# Mutations in a minibinder against an Enterobacteriaceae prophage protein

The target is a prophage protein from Enterobacteriaceae, or possibly one domain of it.

Target sequence: MNINLIYRHPCELEIESLLSREELYPDTFTLADRTTERLTRARTGLVHVMNEILPSVGGEQATVINSWLQKVTSLIDISLIDAESAK

Starting binder sequence: SIEEHMEYFGITKEELREDFEEMLEETGVSLDFEESYAKAGNPYVMFLLLIIYFTAEAVKAIKNSKSPILQAIVKFLLRVIKKLLEMLKEQ

All structures and changes in binding described here are predictions, not measurements.

## Round 1: A58E

Binder Ala58, in helix 4, rests against target Ile76 and is mutated to glutamate. Predicted binding is greatly reduced. The model cannot place this variant reliably, so its contacts are unknown. A larger, charged side chain probably cannot be buried where a methyl group meets a hydrophobic surface.

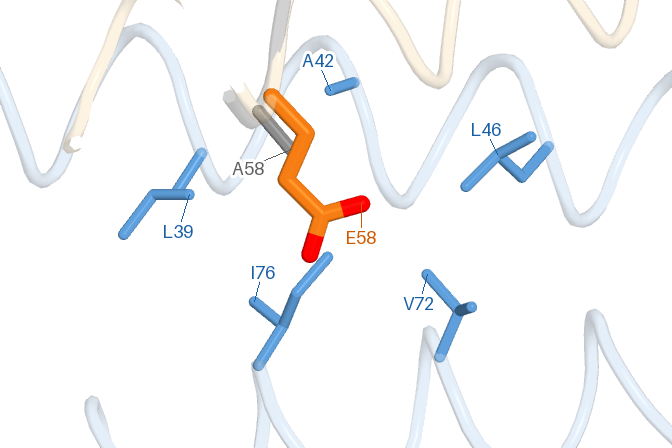
A58E, with the old side chain in gray, the new one in orange, and target residues including Leu39, Val72 and Ile76 in blue. Dashes in these pictures mark polar contacts in a single prediction; the text goes by what most predictions agree on, which may be fewer bonds.

## Round 2: I62M

Methionine replaces binder Ile62, which touches target Leu39 from helix 4. By the model, the variant is less likely to bind. Met62 still reaches Leu39, so the contacts do not explain the loss, though the more rigid, branched isoleucine may fit better.

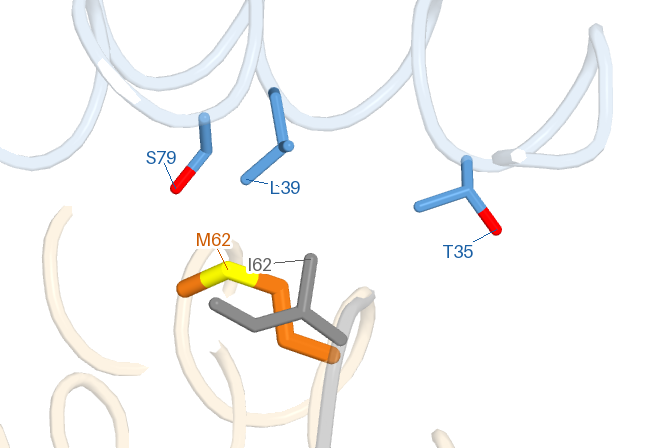
I62M with target Thr35, Leu39 and Ser79.

## Round 3: K83N

In helix 5, binder Lys83 lies against target Trp68 and becomes asparagine. The mutation reduces predicted binding. Asn83 keeps the Trp68 contact, while binder Ile69 gains target Leu19, and binder Ala72 and Lys75 engage target Glu14, the latter through a salt bridge. Losing the positive charge may outweigh these additions.

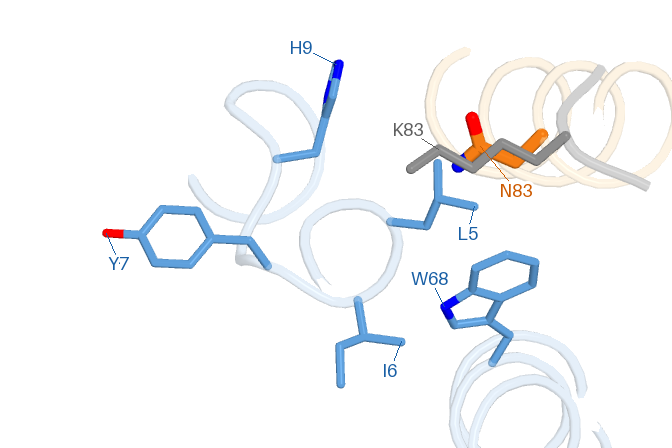
K83N with target Ile6, Tyr7, His9 and Trp68.

## Round 4: I73Y

Binder Ile73, a helix 5 residue contacting target Leu75 and Ile78, is changed to tyrosine. Predicted binding falls sharply. Tyr73 retains both partners and also reaches target Ser79. Its bulky ring and polar hydroxyl probably fit poorly in a site suited to a compact aliphatic group.

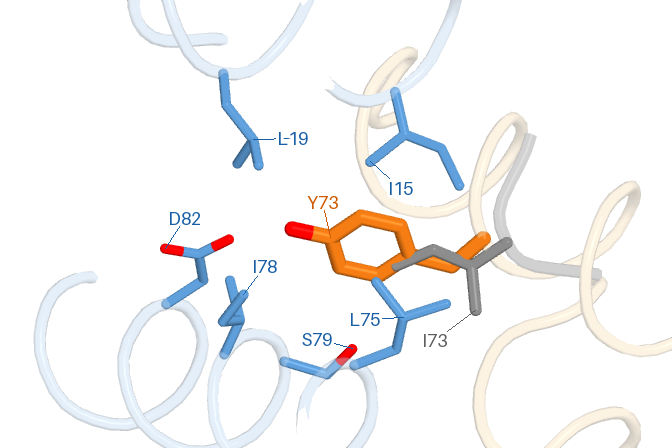
I73Y with target Ile15, Leu75, Ile78 and Ser79.

## Round 5: K83L

Leucine takes the place of binder Lys83, which contacts target Trp68. The model rates this variant less likely to bind than the parent sequence. Leu83 also touches Trp68. Since a polar and a hydrophobic neutral residue both fall short, charge may matter more here than contact with the ring.

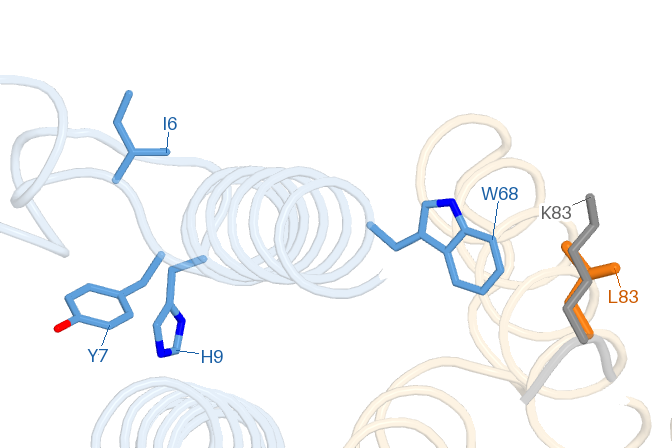
K83L with target Ile6, Tyr7, His9 and Trp68.

## Round 6: F47L

Binder Phe47, in helix 4, sits among target Val49, Ile53, Leu54, Val57, Ile65 and Leu69, and is mutated to leucine. Predicted binding improves, and F47L joins the parent sequence.

Leu47 keeps these partners except Leu69. In helix 5, binder Pro68, Ile69 and Ala72 gain contacts with target Leu18, Leu19 and Glu14, respectively. A smaller hydrophobic side chain may let the binder settle more comfortably against this aliphatic patch. Similar helix 5 contacts appear with K83N, however, so such gains alone do not ensure improvement.

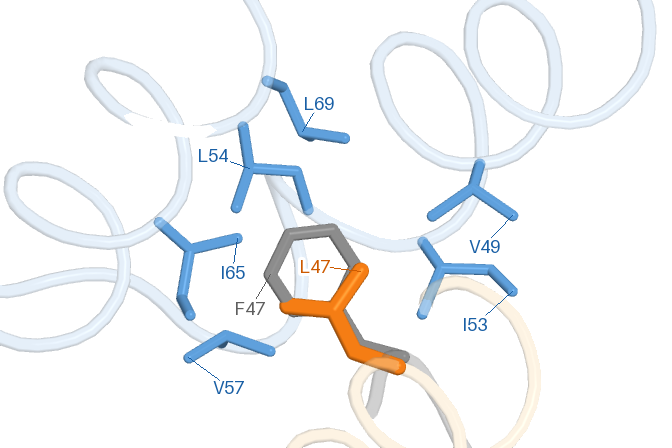
F47L with target Val49, Ile53, Leu54, Val57, Ile65 and Leu69.

## Round 7: F76Y

In the new parent sequence, binder Phe76 of helix 5 contacts target His9, Cys11, Glu12, Trp68, Lys71 and Leu75. Mutation to tyrosine leaves predicted binding essentially unchanged and is not retained. Tyr76 loses His9 and Trp68 but adds target Ile15. These partly polar surroundings seem to accept either ring.

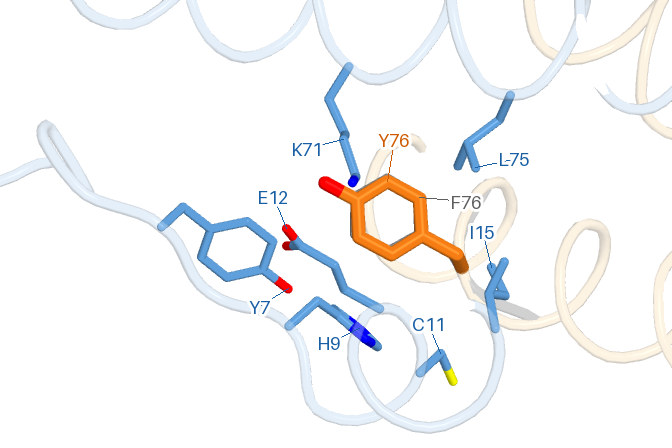
F76Y with target Cys11, Glu12, Ile15, Lys71 and Leu75.

## Round 8: K83R

Binder Lys83, which has no persistent target contact in the current parent sequence, becomes arginine. By the model, the variant is about as likely to bind, and lysine stays. Arg83 touches target Trp68, while binder Pro68, Ala72 and Ile73 lose target Leu18, Glu14 and Ile15, respectively. Tolerance of arginine fits a preference for positive charge.

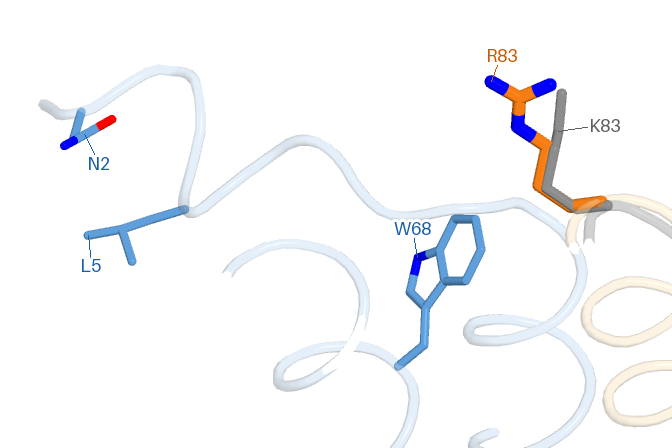
K83R with target Asn2, Leu5 and Trp68.

## Round 9: S67D

Aspartate replaces binder Ser67, a loop residue that grazes target Asp82. Predicted binding is similar, so the parent sequence stands. Asp67 puts a negative charge near Asp82. Binder Ile73 gains target Ser79, while binder Pro68 and Ile69 lose their contacts in the target's Leu18 and Leu19 patch. Solvent around the loop may soften the repulsion.

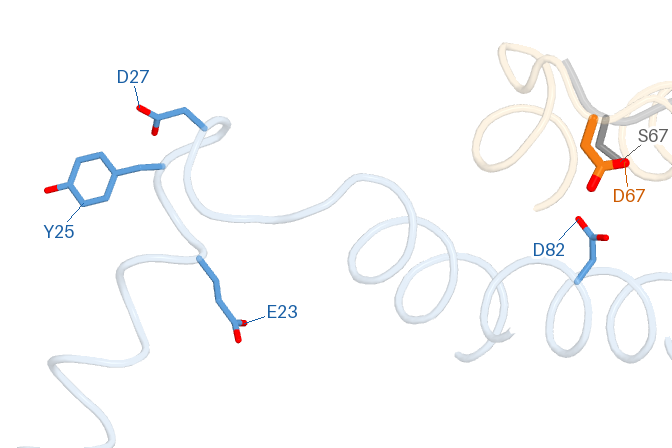
S67D with target Glu23, Tyr25, Asp27 and Asp82.

## Round 10: L70R

Binder Leu70, which meets target Ser79 from helix 5, is mutated to arginine. There is no clear change in predicted binding, and leucine is kept. Arg70 hydrogen-bonds to the Ser79 backbone and forms a salt bridge with target Asp82. Binder Ser67 also hydrogen-bonds to Asp82, and binder Ile62 reaches Ser79. The cost of stripping water from the polar groups may offset these interactions.

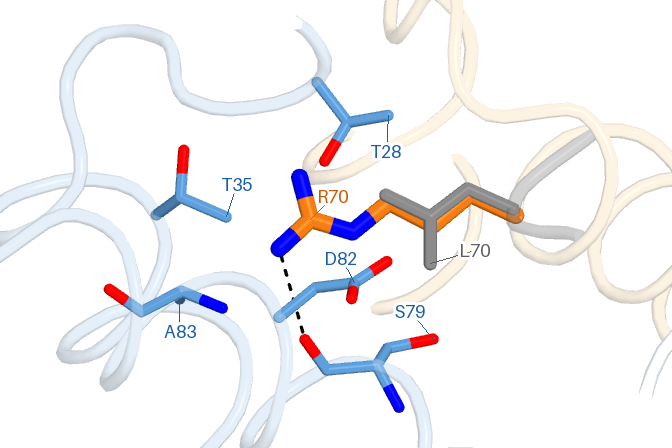
L70R with target Ser79, Asp82 and Ala83.

## Round 11: K75M

In helix 5, binder Lys75 touches target Cys11 and forms a salt bridge with target Glu14. With methionine in its place, predicted binding holds steady, and the mutation is not adopted. Met75 has no lasting target contact, and binder Pro68 and Ile69 release the target's Leu18 and Leu19 patch. The salt bridge appears to contribute little overall.

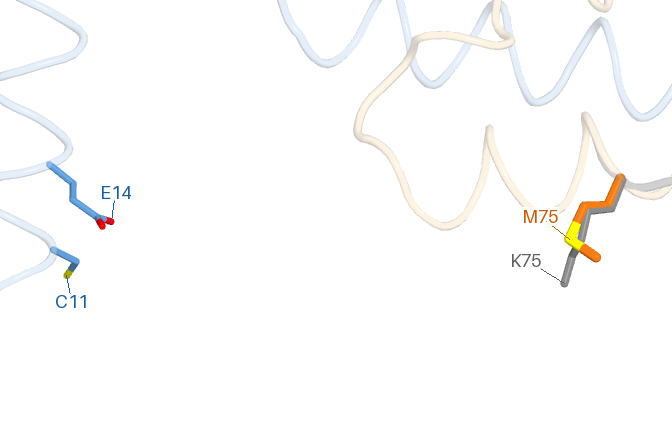
K75M with target Cys11 and Glu14.

## Round 12: K66R

Binder Lys66, in a loop, brushes target Asp27 and is changed to arginine. The model finds binding about equally likely, and lysine remains. Arg66 rests on target Thr28, a contact probably too peripheral to matter.

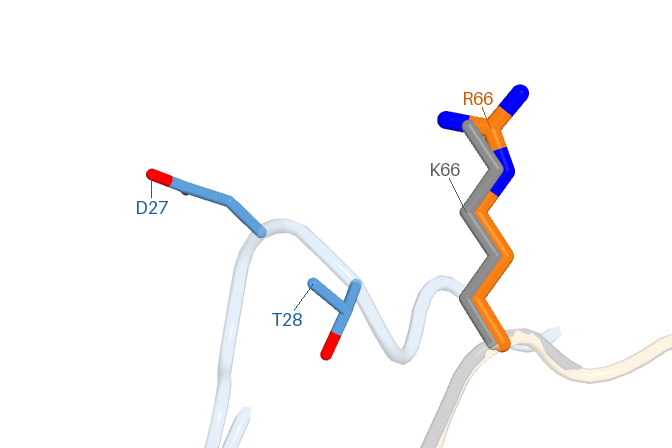
K66R with target Asp27 and Thr28.

## Round 13: K66Q

Glutamine replaces binder Lys66, removing the charge that sits loosely beside target Asp27. Predicted binding is effectively unchanged, and the parent sequence is kept. Gln66 has no stable target partner, and binder Pro68 loses target Leu18. Position 66 does not seem to need a positive charge.

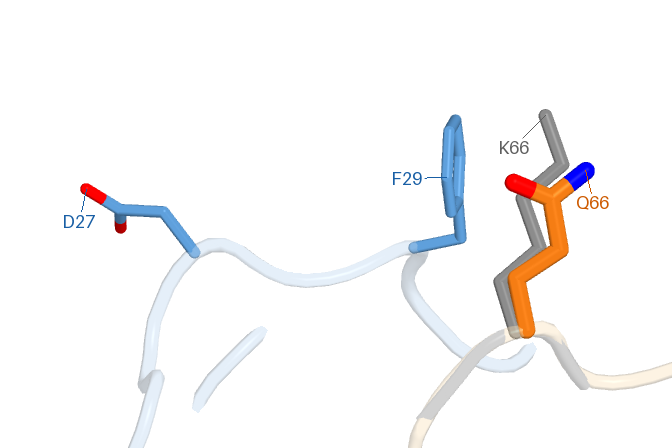
K66Q with target Asp27 and Phe29.

## Round 14: K83E

Binder Lys83, still without a consistent target partner, is mutated to glutamate. By the model, this variant is far less likely to bind. Glu83 only skims target Trp68. Across the variants, a positive charge is tolerated, neutral residues do worse and a negative charge does much worse. This suggests an electrostatic effect, although the contacts reveal no charged partner to explain it.

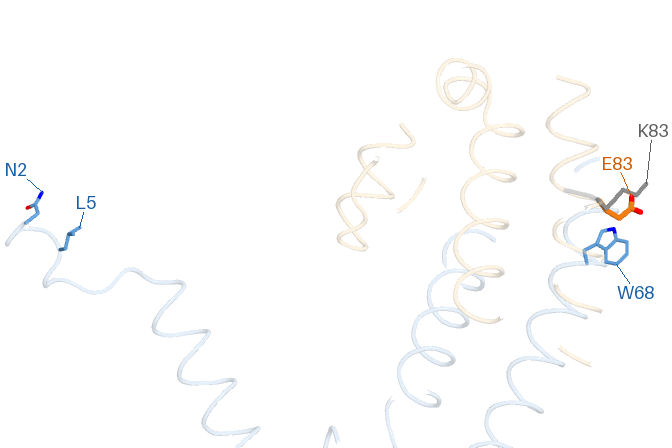
K83E with target Asn2, Leu5 and Trp68.

## Round 15: Y44S

Binder Tyr44, in helix 4, lies against target Val57 and Gln61 and becomes serine. Predicted binding stays about level, and tyrosine is retained. Ser44 hydrogen-bonds to Gln61, while binder Pro68 and Ile69 lose target Leu18. The hydrogen bond may compensate for the ring, or the ring may add little.

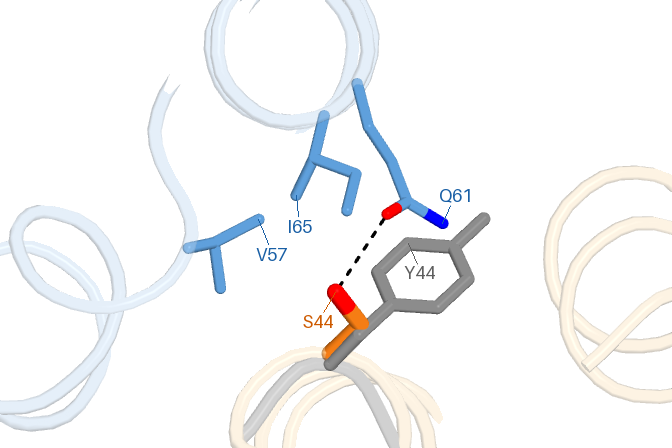
Y44S with target Val57, Gln61 and Ile65.

## Round 16: I51S

Serine replaces binder Ile51, a helix 4 residue contacting target Leu46, Val49 and Leu69. The model makes this variant more likely to bind, and I51S is carried forward.

Ser51 keeps only Leu69. Binder Leu47 and Leu50 lose target Val49, while binder Leu84 gains target Ile65. The contacts do not readily explain the improvement, since giving up hydrophobic packing is usually costly. A smaller side chain may relieve crowding and let helices 4 and 5 seat differently.

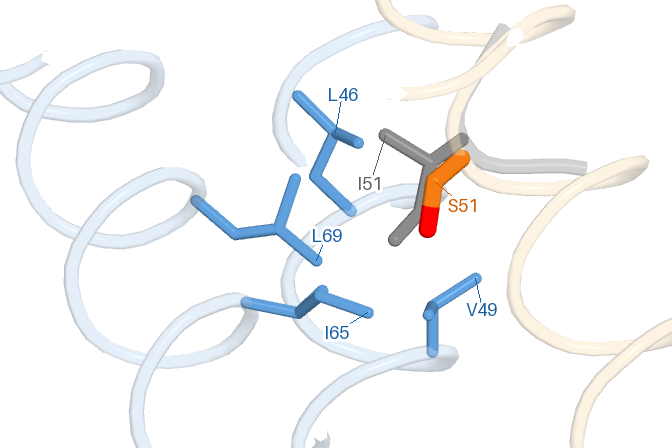
I51S with target Leu46, Val49, Ile65 and Leu69.

## The design with F47L and I51S

The best design carries F47L and I51S. Its interface is modelled with confidence, and its predicted binding is greatly improved over the start.

Final binder sequence: SIEEHMEYFGITKEELREDFEEMLEETGVSLDFEESYAKAGNPYVMLLLLSIYFTAEAVKAIKNSKSPILQAIVKFLLRVIKKLLEMLKEQ

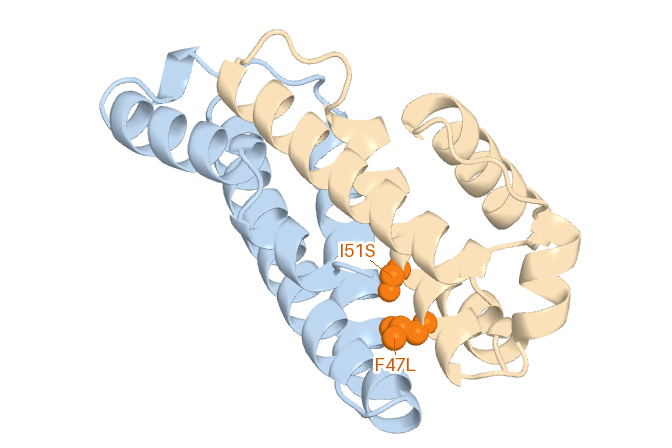
The final complex, with the target in pale blue, the binder in pale orange, and the F47L and I51S side chains as orange spheres.

## What the predictions favor

The modelled interface is largely hydrophobic and is carried by binder helices 4 and 5. In helix 4, Leu47 meets target Ile53, Leu54, Val57 and Ile65, while binder Phe54 covers target Gly45, Leu46 and Val49. In helix 5, Ile73 and Phe76 share target Leu75, and binder Leu84 and Met87 meet target Ile65 and Trp68. Binder His5, Tyr8 and Phe9 add a patch around target His48. That patch and binder positions 54, 84 and 87 are untested by mutation.

The predictions favor modest side-chain size at the center of the binder's contact face: leucine over phenylalanine at 47, serine over isoleucine at 51 (tested only alongside Leu47), alanine at 58, and isoleucine at 62 and 73. They also favor lysine or arginine at 83 and accept phenylalanine or tyrosine at 76. The mutations tried at 44, 66, 67, 70 and 75 make little difference, even when they add or remove a salt bridge. By the model, the changes to avoid are methionine at 62, neutral residues at 83 and, above all, glutamate at 58 or 83 and tyrosine at 73.